# What an exonuclease-domain surface asks of a minibinder

A phenylalanine on the target surface is the landmark of this site: four side chains of the starting binder crowd around it. The target is an exonuclease domain-containing protein from Rhodobacterales, possibly shown as one domain only. The binder is a 73-residue minibinder. Every structure and every binding outcome described here was computed, not measured.

Target sequence: MRAQDFIFLDFEASSLSPQSWPIEAGAAWLDEKGNACSWSSLIRPAPAWPRSDWADAAENVHGIPQQELDHAPEAGRAAQELAGLLAGRTPVADAPEFDQRWLERLFAVRPGLDVPLIRDFNDVADEAFDGLVLDRLYEKLSRQPRPHRAGPDALRMARAFAHARAIATGQRG

Starting binder: QNVEFGARNEYGYDRIDGLSDDALESMLLIMRSMLTPEQRERFDAVVAEARAAGLPNREILKRANEANEELLR

Predicted starting complex, target first:
Amino acid sequence: MRAQDFIFLDFEASSLSPQSWPIEAGAAWLDEKGNACSWSSLIRPAPAWPRSDWADAAENVHGIPQQELDHAPEAGRAAQELAGLLAGRTPVADAPEFDQRWLERLFAVRPGLDVPLIRDFNDVADEAFDGLVLDRLYEKLSRQPRPHRAGPDALRMARAFAHARAIATGQRG
Amino acid sequence: QNVEFGARNEYGYDRIDGLSDDALESMLLIMRSMLTPEQRERFDAVVAEARAAGLPNREILKRANEANEELLR
């Protein structure tokens, strides 16, 4: 698979409980020139999502008060936009057991959206790179700031992958 | 801020899981915050067992998440 065939996902969520729901989606990918692109959206909770499932500890990490979501794009619109970005790409996340749940919940608000299986970033990295190149990928990942917002956090993965790809193909990183 | 660098495995990785101790603790705190005191005892036992087994941070997280899902089912 080519590097541009992947799309890196991150979500912020109401909690980490099984009833948690997505509050922000972020996606990042590489264009044909290897440049990192990104998209993000806050998500106005769908009526069926349990607003009571809200962990203050999670809010302390992402910094998004629940009432701010009342002004966000509707969940159906966010779902449609993300689905368009996923088309033709393989989604990847660093903790897919959580992101898979939130992707499924988001896409469920719109009939007819297929929910792809999210690949584990570590598996994709291990399949694509080895040895010192793989070490450079994780070094690049670890050196980037973690603002705990979905767009920038997705972009961290895309940039680490691009860095490793450039080294592996003999391009300057 | 730096991601925690783990010990190298036999294949030369020293950052194999990419999840720092601080990130793991934050996620465990979030999960734990939604549990009753009785459920927390069960959750904490699962985490303690995974740590005693020397599992990497992402595997500890996986075990914790499985316990969290079972407890809140």
């Amino acid at each position: 698979m080519r590097a541009q065939d992947f799309i890196f996902l991150d979500f912020e969520a109401s909690s980490l409980s099984p009833q948690s729901w997505p509050i922000e989606a972020g996606a990042a990918w590489l264009d044909e020139k290897g440049n990192a692109c990104s998209w993000s959206s806050l998500i106005r909770p769908a009526p069926a999502w349990p607003r009571s499932d809200w962990a203050d500890a999670a809010e302390n990490v992402h910094g998004i008060p629940q009432q701010e979501l009342d002004h966000a794009p509707e969940a159906g619109r966010a779902a449609q936009e993300l689905a368009g970005l996923l088309a033709g790409r393989t989604p990847v996340a660093d903790a897919p057991e959580f992101d898979q749940r939130w992707l499924e919940r988001l896409f469920a608000v719109r009939p007819g959206l297929d929910v792809p299986l999210i690949r584990d970033f570590n598996d994709v990295a291990d399949e694509a790179f080895d040895g010192l190149v793989l070490d450079r990928l994780y070094e690049k990942l670890s050196r980037q700031p973690r603002p705990h917002r979905a767009g920038p956090d997705a972009l961290r993965m895309a940039r680490a992958f691009a860095h490793a790809r450039a080294i592996a193909t003999g391009q300057r990183g | 801020q730096n991601v925690e660098f783990g010990a190298r495995n036999e294949y030369g990785y020293d950052r194999i899981d990419g999840l720092s101790d601080d990130a793991l603790e934050s996620m465990l705190l979030i999960m734990r915050s939604m549990l009753t005191p009785e459920q927390r005892e069960r959750f904490d036992a699962v985490v303690a067992e995974a740590r005693a087994a020397g599992l990497p941070n992402r595997e500890i997280l996986k075990r914790a998440n499985e316990a969290n899902e079972e407890l809140l089912r």

The landmark is target Phe98. Binder Met27 and Met31 on helix 2, with Leu61 and Asn65 on helix 4, packed against it. Next to it, binder Ile30 sat among target Ser15, Leu16, Ala57 and Ala58. Charged and polar contacts ringed this core: binder Arg58 paired with target Asp120, binder Glu69 with target Arg101, and binder Asn68 hydrogen-bonded to the backbone of target Leu16. On helix 1, binder Tyr13 and Arg15 reached target Leu134 and Tyr138. Each step below changed the running best, which at first was this starting design.

## Step 1

The mutations were p.Gln1Asn, p.Arg15Phe and p.Glu69Asp. Once this triple variant was considered, binding to the target was expected to decrease sharply relative to the running best, which stayed unchanged. Arg15 had packed on target Tyr138, and Glu69 had packed on target Pro18 while pairing with Arg101; Gln1 had no steady contact. The variant could not be placed reliably, so its new contacts are unknown. Aspartate keeps the charge of glutamate but is shorter, which may have weakened the Arg101 pairing.

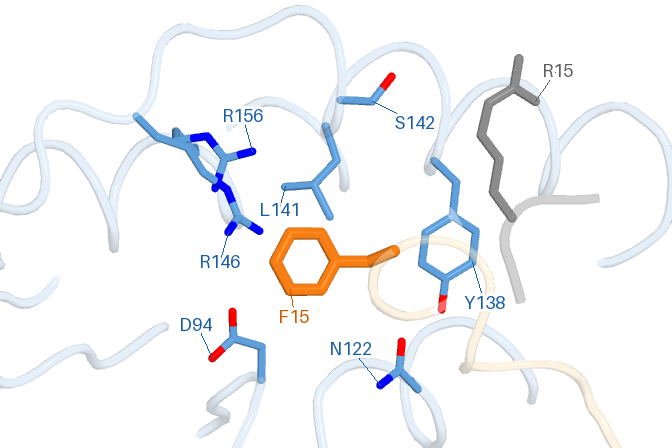
p.Arg15Phe laid onto the earlier pose, with the old side chain gray, the new one orange and target residues, including Tyr138 and Asn122, blue. The close-ups each come from a single predicted structure, whose polar contacts are dashed; the text counts only contacts that most of the models share.

## Step 2

The mutations were p.Val3Glu and p.Arg58Tyr. In their presence, predicted binding to the target appeared diminished, and neither was kept. Val3, in a loop, touched nothing steadily before or after. On helix 4, Arg58 had paired with target Asp120 and hydrogen-bonded to the backbone of Asp94. Tyr58 instead packed on Ala95 and Pro96 and hydrogen-bonded to the backbone of Glu97. The likely cost was a positive charge lost from an acidic patch, though the two mutations were not separated.

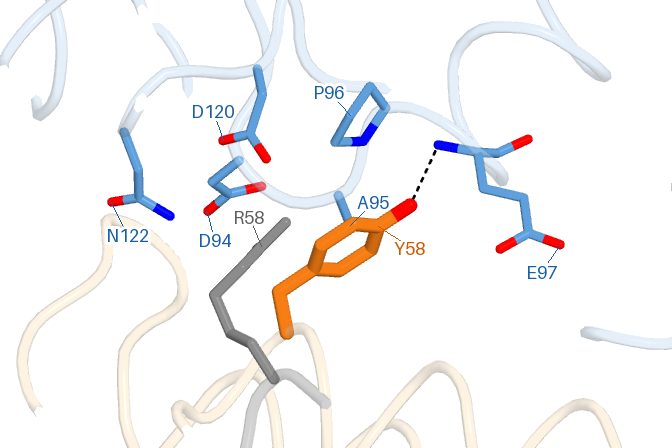
p.Arg58Tyr beside target Asp94, Ala95, Pro96, Glu97 and Asp120.

## Step 3

The mutations were p.Asn2Ser, p.Arg15Glu and p.Asn68Ser. With the binder taking on all three, its engagement with the target was predicted to be severely impaired, and the running best stood. Arg15 had packed on target Tyr138 and Asn68 had bonded to the backbone of Leu16, while Asn2 had no steady partner. No dependable model of the variant emerged. Glu15 would bring negative charge towards target Asp135 and Glu139, a plausible source of repulsion.

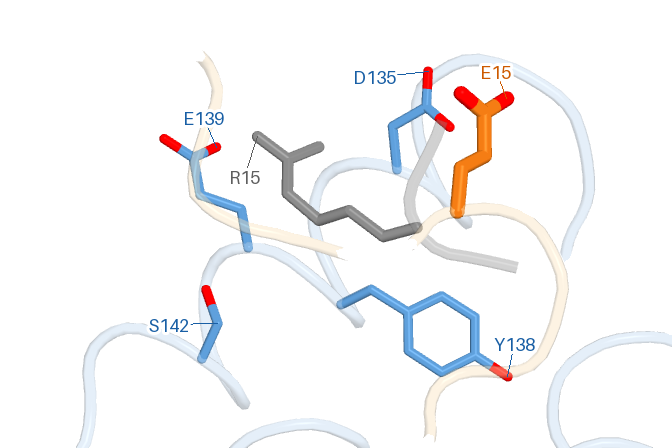
p.Arg15Glu near target Asp135, Tyr138, Glu139 and Ser142.

## Step 4

The mutations were p.Gln1Leu, p.Ile30Phe and p.Met31Tyr. Carrying them, the binder was predicted to bind far worse than the running best, so none went forward. Gln1 lay away from the interface, but Ile30 had packed on Ser15, Leu16, Ala57 and Ala58 of the target, and Met31 on Leu16 and Phe98. The variant's own contacts could not be trusted. Two larger aromatic side chains may have been too bulky for this close-packed region.

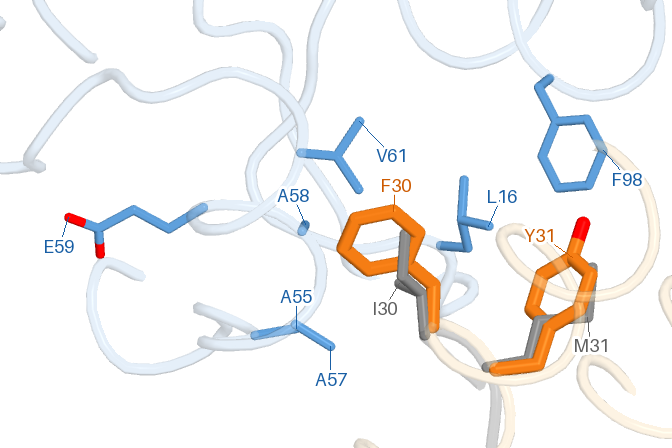
p.Ile30Phe and p.Met31Tyr laid onto the earlier pose, near target Leu16, Ala57, Ala58 and Phe98.

## Step 5

The mutations were p.Gln1Asp, p.Leu61Tyr and p.Glu69Ala. Modeling suggested that, upon this combination, the binder lost much of its affinity for the target; the running best was retained. On helix 4, Leu61 had packed on target Phe98, and Glu69 had paired with Arg101. The replacements had no reliable placement. Alanine cannot form a salt bridge, so losing the Arg101 pairing probably contributed, but the share of each mutation is unknown.

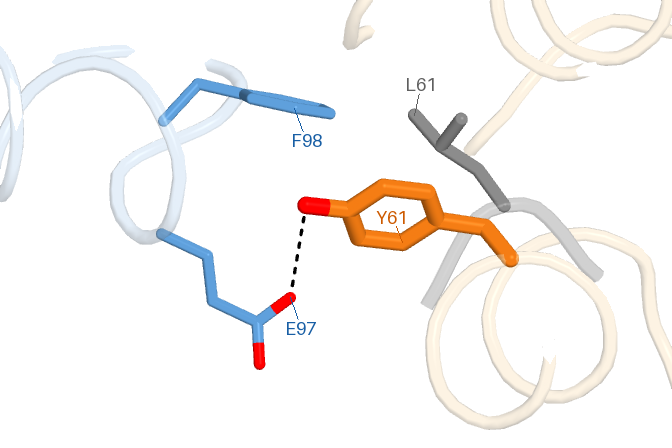
p.Leu61Tyr beside target Glu97 and Phe98.

## Step 6

The mutations were p.Ile30Lys and p.Asn65Tyr. Introduced into the binder, they gave a predicted affinity that was heavily compromised, and both were dropped. Ile30 had filled the area around target Leu16, Ala57 and Ala58, while Asn65 had packed on Phe98. How the new side chains would sit remained unclear. A lysine charge is poorly suited to such apolar surroundings, which may explain part of the loss.

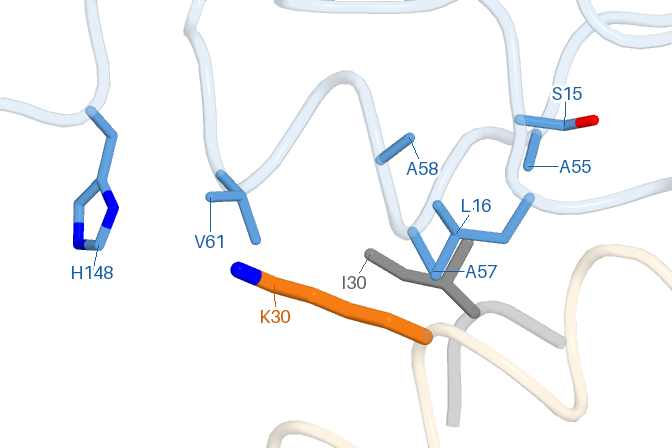
p.Ile30Lys laid onto the earlier pose, near target Ser15, Leu16, Ala57 and Ala58.

## Step 7

The mutation was p.Asn68His, alone. Once this variant was considered, binding was expected to stay about level with the running best, and the histidine was not carried forward. On helix 4, Asn68 had hydrogen-bonded to the backbone of target Leu16; His68 packed on Ser17 instead, and the binder shifted slightly in its modelled position. The new packing may have made up for the lost hydrogen bond.

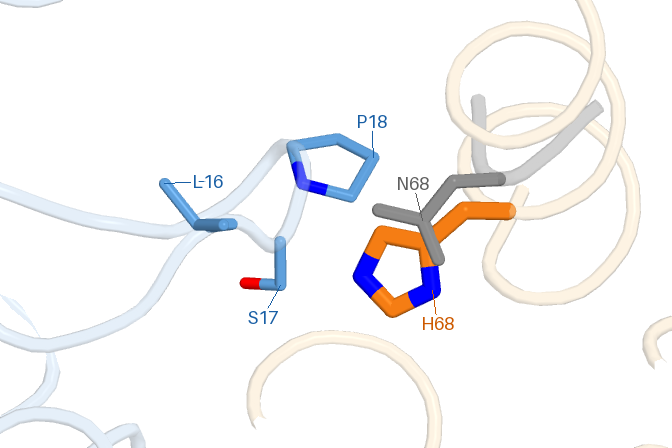
p.Asn68His near target Leu16, Ser17 and Pro18.

## Step 8

The mutations were p.Arg8Tyr and p.Asn65Glu. In their presence, predicted binding to the target appeared greatly diminished, and the running best was unchanged. Arg8, on helix 1, had no steady contact, whereas Asn65 had packed on target Phe98. The new arrangement could not be resolved with confidence. A charged glutamate is a poor match for an aromatic ring, although Arg8 was altered at the same time.

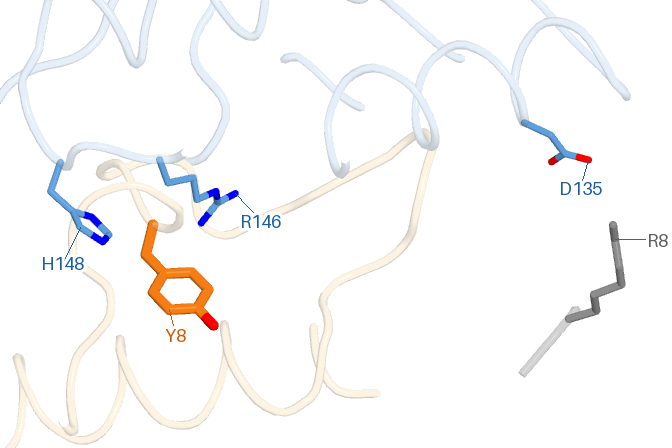
p.Arg8Tyr laid onto the earlier pose, near target Asp135, Arg146 and His148.

## Step 9

The mutations were p.Gly12His and p.Ile30Ala. With the binder taking on both, its engagement with the target was predicted to be severely impaired, so neither was adopted. Gly12 had touched nothing steadily; Ile30 had packed on Ser15, Leu16, Ala57 and Ala58. The variant again lacked a trustworthy model. Alanine is smaller than isoleucine and probably left that apolar contact underfilled.

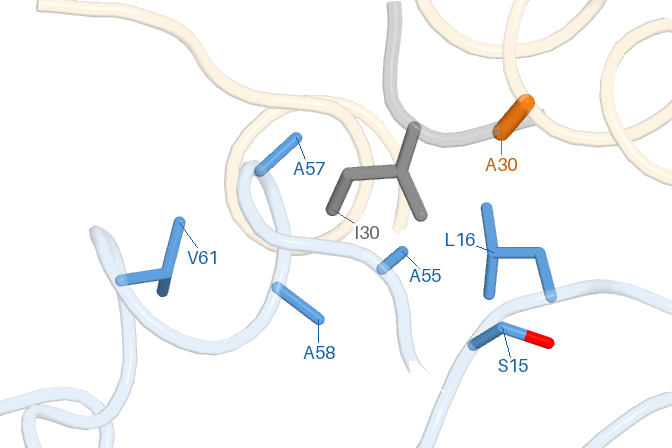
p.Ile30Ala near target Ser15, Leu16, Ala57, Ala58 and Val61.

## Step 10

The mutation was p.Asp17Ser. Carrying it, the binder was predicted to bind better than the running best, and Ser17 was carried forward. Asp17, on helix 1, had only grazed target Asn122, and Ser17 made no steady contact at all. The contacts therefore do not account for the gain. Removing a negative charge that faced a target rich in acidic residues is one possible reason.

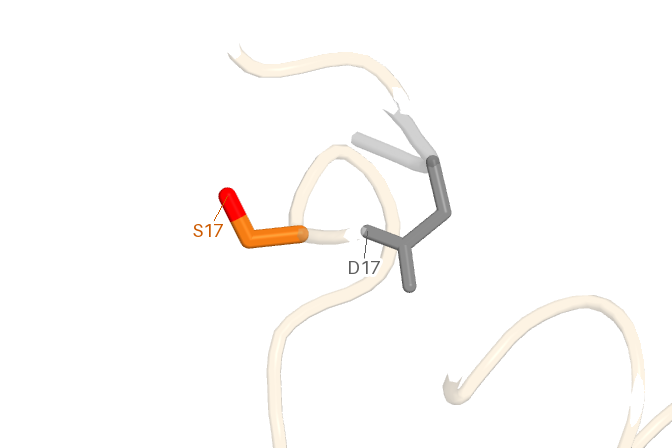
p.Asp17Ser, with the old binder laid onto the new pose and no target residue close enough to be drawn.

## Step 11

The mutations were p.Leu29Arg and p.Ser33Ala. Modeling suggested that, upon this pair, the binder lost affinity for the target; the Ser17 design remained the running best. Both positions lie on helix 2 and made only marginal contact with target Ala57, and Ser33 also with Ala55, before and after. The binder shifted, however, and Arg15 no longer packed on Tyr138. That displacement may matter more than either side chain's own contacts.

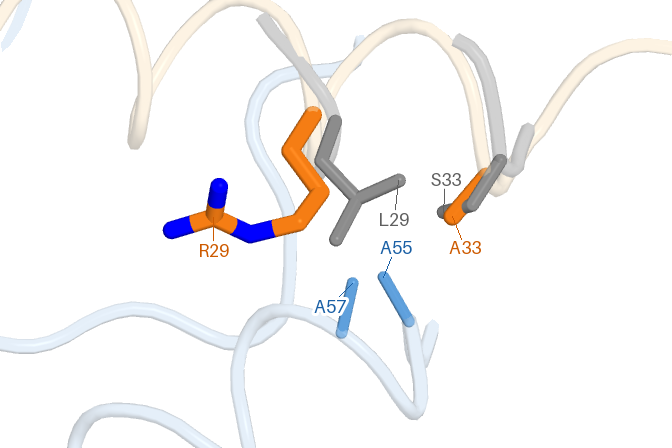
p.Leu29Arg and p.Ser33Ala near target Ala55 and Ala57.

## Step 12

The mutation was p.Met34Glu. Introduced into the binder, it gave a predicted affinity that was compromised, and Met34 was kept. On helix 2, Met34 had packed on target Ser15, Asp53 and Ala55. Glu34 still packed on Ala55 but lay close to Asp53, and like charges repel, a likely reason for the loss. Elsewhere, Arg58 gained a salt bridge with Glu97, while Asn68 lost its hydrogen bond to the Leu16 backbone.

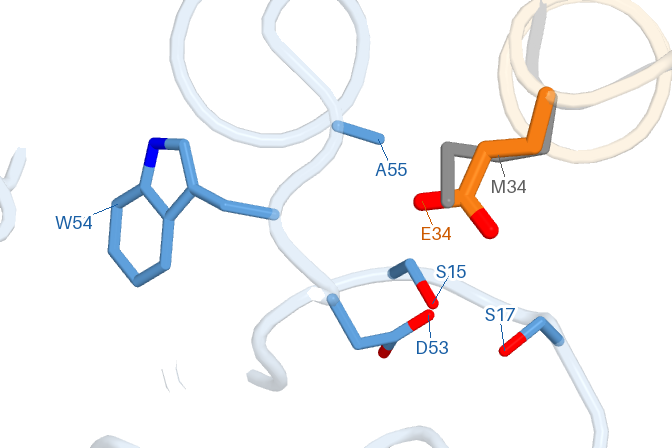
p.Met34Glu near target Ser15, Asp53, Trp54 and Ala55.

## Step 13

The mutation was p.Arg15Ala. Once this variant was considered, binding was expected to stay about level with the running best, so Arg15 remained. In that design, Arg15 packed on target Tyr138 and Asp126 and paired with Asp126. Ala15 gave up the salt bridge but still packed on Tyr138, and binder Phe5 newly packed on Glu139. The retained and added packing may have offset the lost charge pairing.

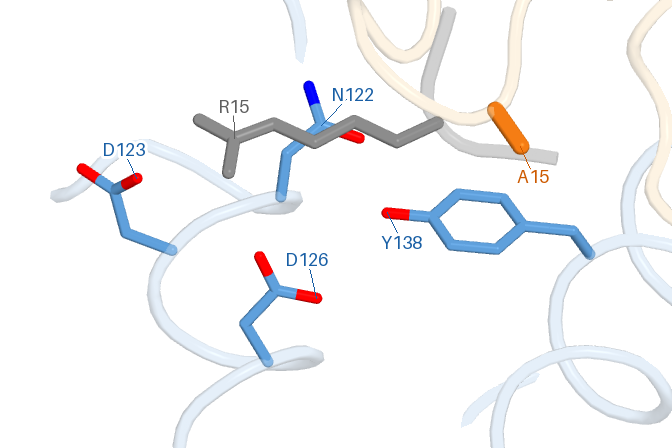
p.Arg15Ala near target Asn122, Asp123, Asp126 and Tyr138.

## Step 14

The mutations were p.Tyr13Arg and p.Glu66Ala. In their presence, predicted binding to the target appeared enhanced, and both were carried forward. Tyr13, on helix 1, had packed on target Tyr138, but Arg13 found no steady partner; position 66, on helix 4, had none before or after. Direct contacts do not explain the gain. Both changes made the binder less negative, which may suit an acidic target.

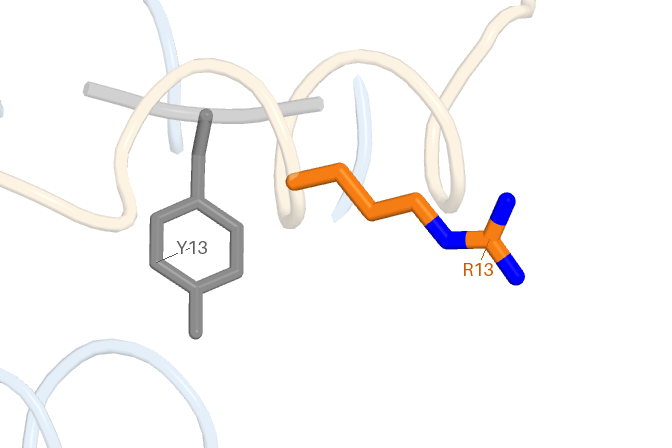
p.Tyr13Arg, with the old binder laid onto the new pose and no target residue close enough to be drawn.

## Step 15

The mutations were p.Ser26Thr, p.Met34Glu and p.Asn68His. With the binder taking on all three, its engagement with the target was predicted to be enhanced, and the trio was carried forward. Thr26 packed on target Val61, which Ser26 had only brushed. Glu34 now hydrogen-bonded to the backbone of Leu16 and Ser17 and was no longer placed against Asp53, while His68 packed on the same two residues. Binder Gly18 also gained a hydrogen bond from its backbone to Asn122, though Ile30 lost its contact with Ser15. Glu34's new polar partners may explain why it fared better here than alone.

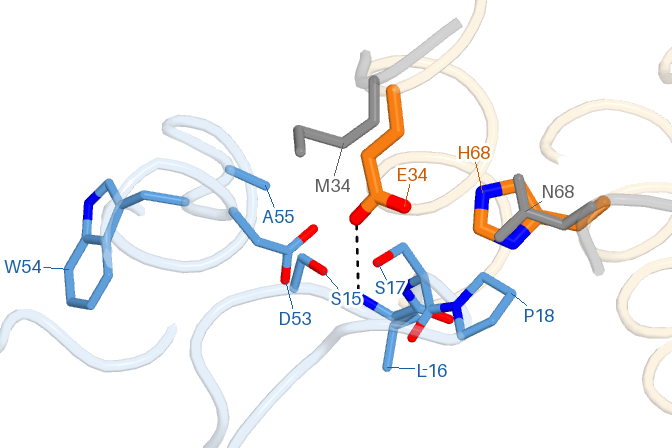
p.Met34Glu and p.Asn68His near target Leu16, Ser17, Asp53 and Ala55.

## Step 16

The mutation was p.Arg13Tyr, which restored the original residue. Carrying it, the binder was predicted to bind worse than the running best, and Arg13 stayed. Arg13 had no steady contact, whereas Tyr13 packed on target Leu141 and Ser142 and hydrogen-bonded to Arg146. The added contacts do not explain the loss; the missing positive charge might.

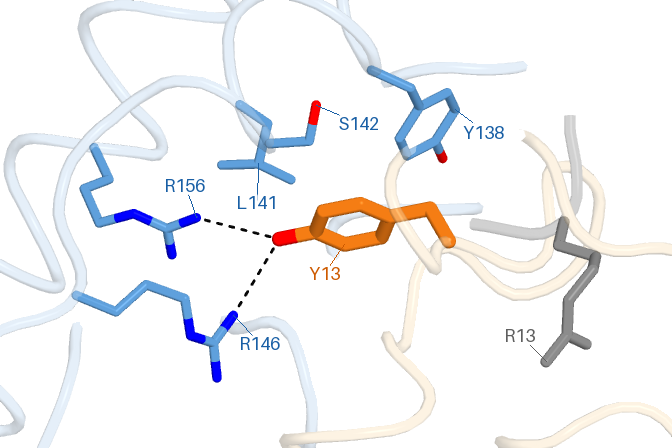
p.Arg13Tyr, with the old binder laid onto the new pose, near target Tyr138, Leu141, Ser142 and Arg146.

## The final design

The overall best was the design from Step 15, predicted to bind far better than the starting binder.

Final binder: QNVEFGARNEYGRDRISGLSDDALETMLLIMRSELTPEQRERFDAVVAEARAAGLPNREILKRANAAHEELLR

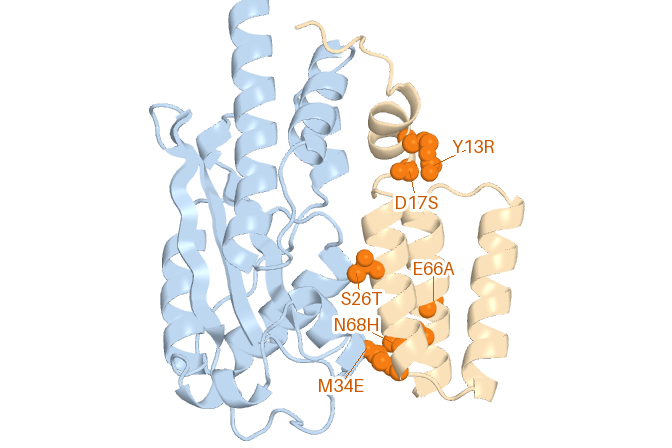
The whole final complex, with the target pale blue, the binder pale orange and the side chains that differ from the start shown as orange spheres.

## What this target wants from a binder

The predictions favor an apolar core around target Phe98 and Leu16, supplied by binder Met27, Ile30, Met31 and Leu61. Position 30 seems to need a mid-sized aliphatic side chain: phenylalanine, lysine and alanine all appeared in variants that fared far worse, though always with other changes. Asn65 also belongs to this cluster, and neither tyrosine nor glutamate there appeared in a successful combination.

Around the core, charge should complement the target. Arginine at 58 suits Asp120 and Glu97, and glutamate at 69 suits Arg101; their replacements came only in losing combinations. At 15, arginine can pair with acidic residues, yet alanine did about as well, so the charge looks useful rather than essential. Arginine at 13 was favored over tyrosine even without a steady contact, and serine at 17 over aspartate.

Near target Leu16 and Ser17, context matters. Glutamate at 34 was unfavorable alone but part of a favorable trio with Thr26 and His68, whose separate shares remain unknown. What the predictions advise against is negative charge facing the target's acidic surface, disruption of the apolar core, and judging a mutation by its contact count alone.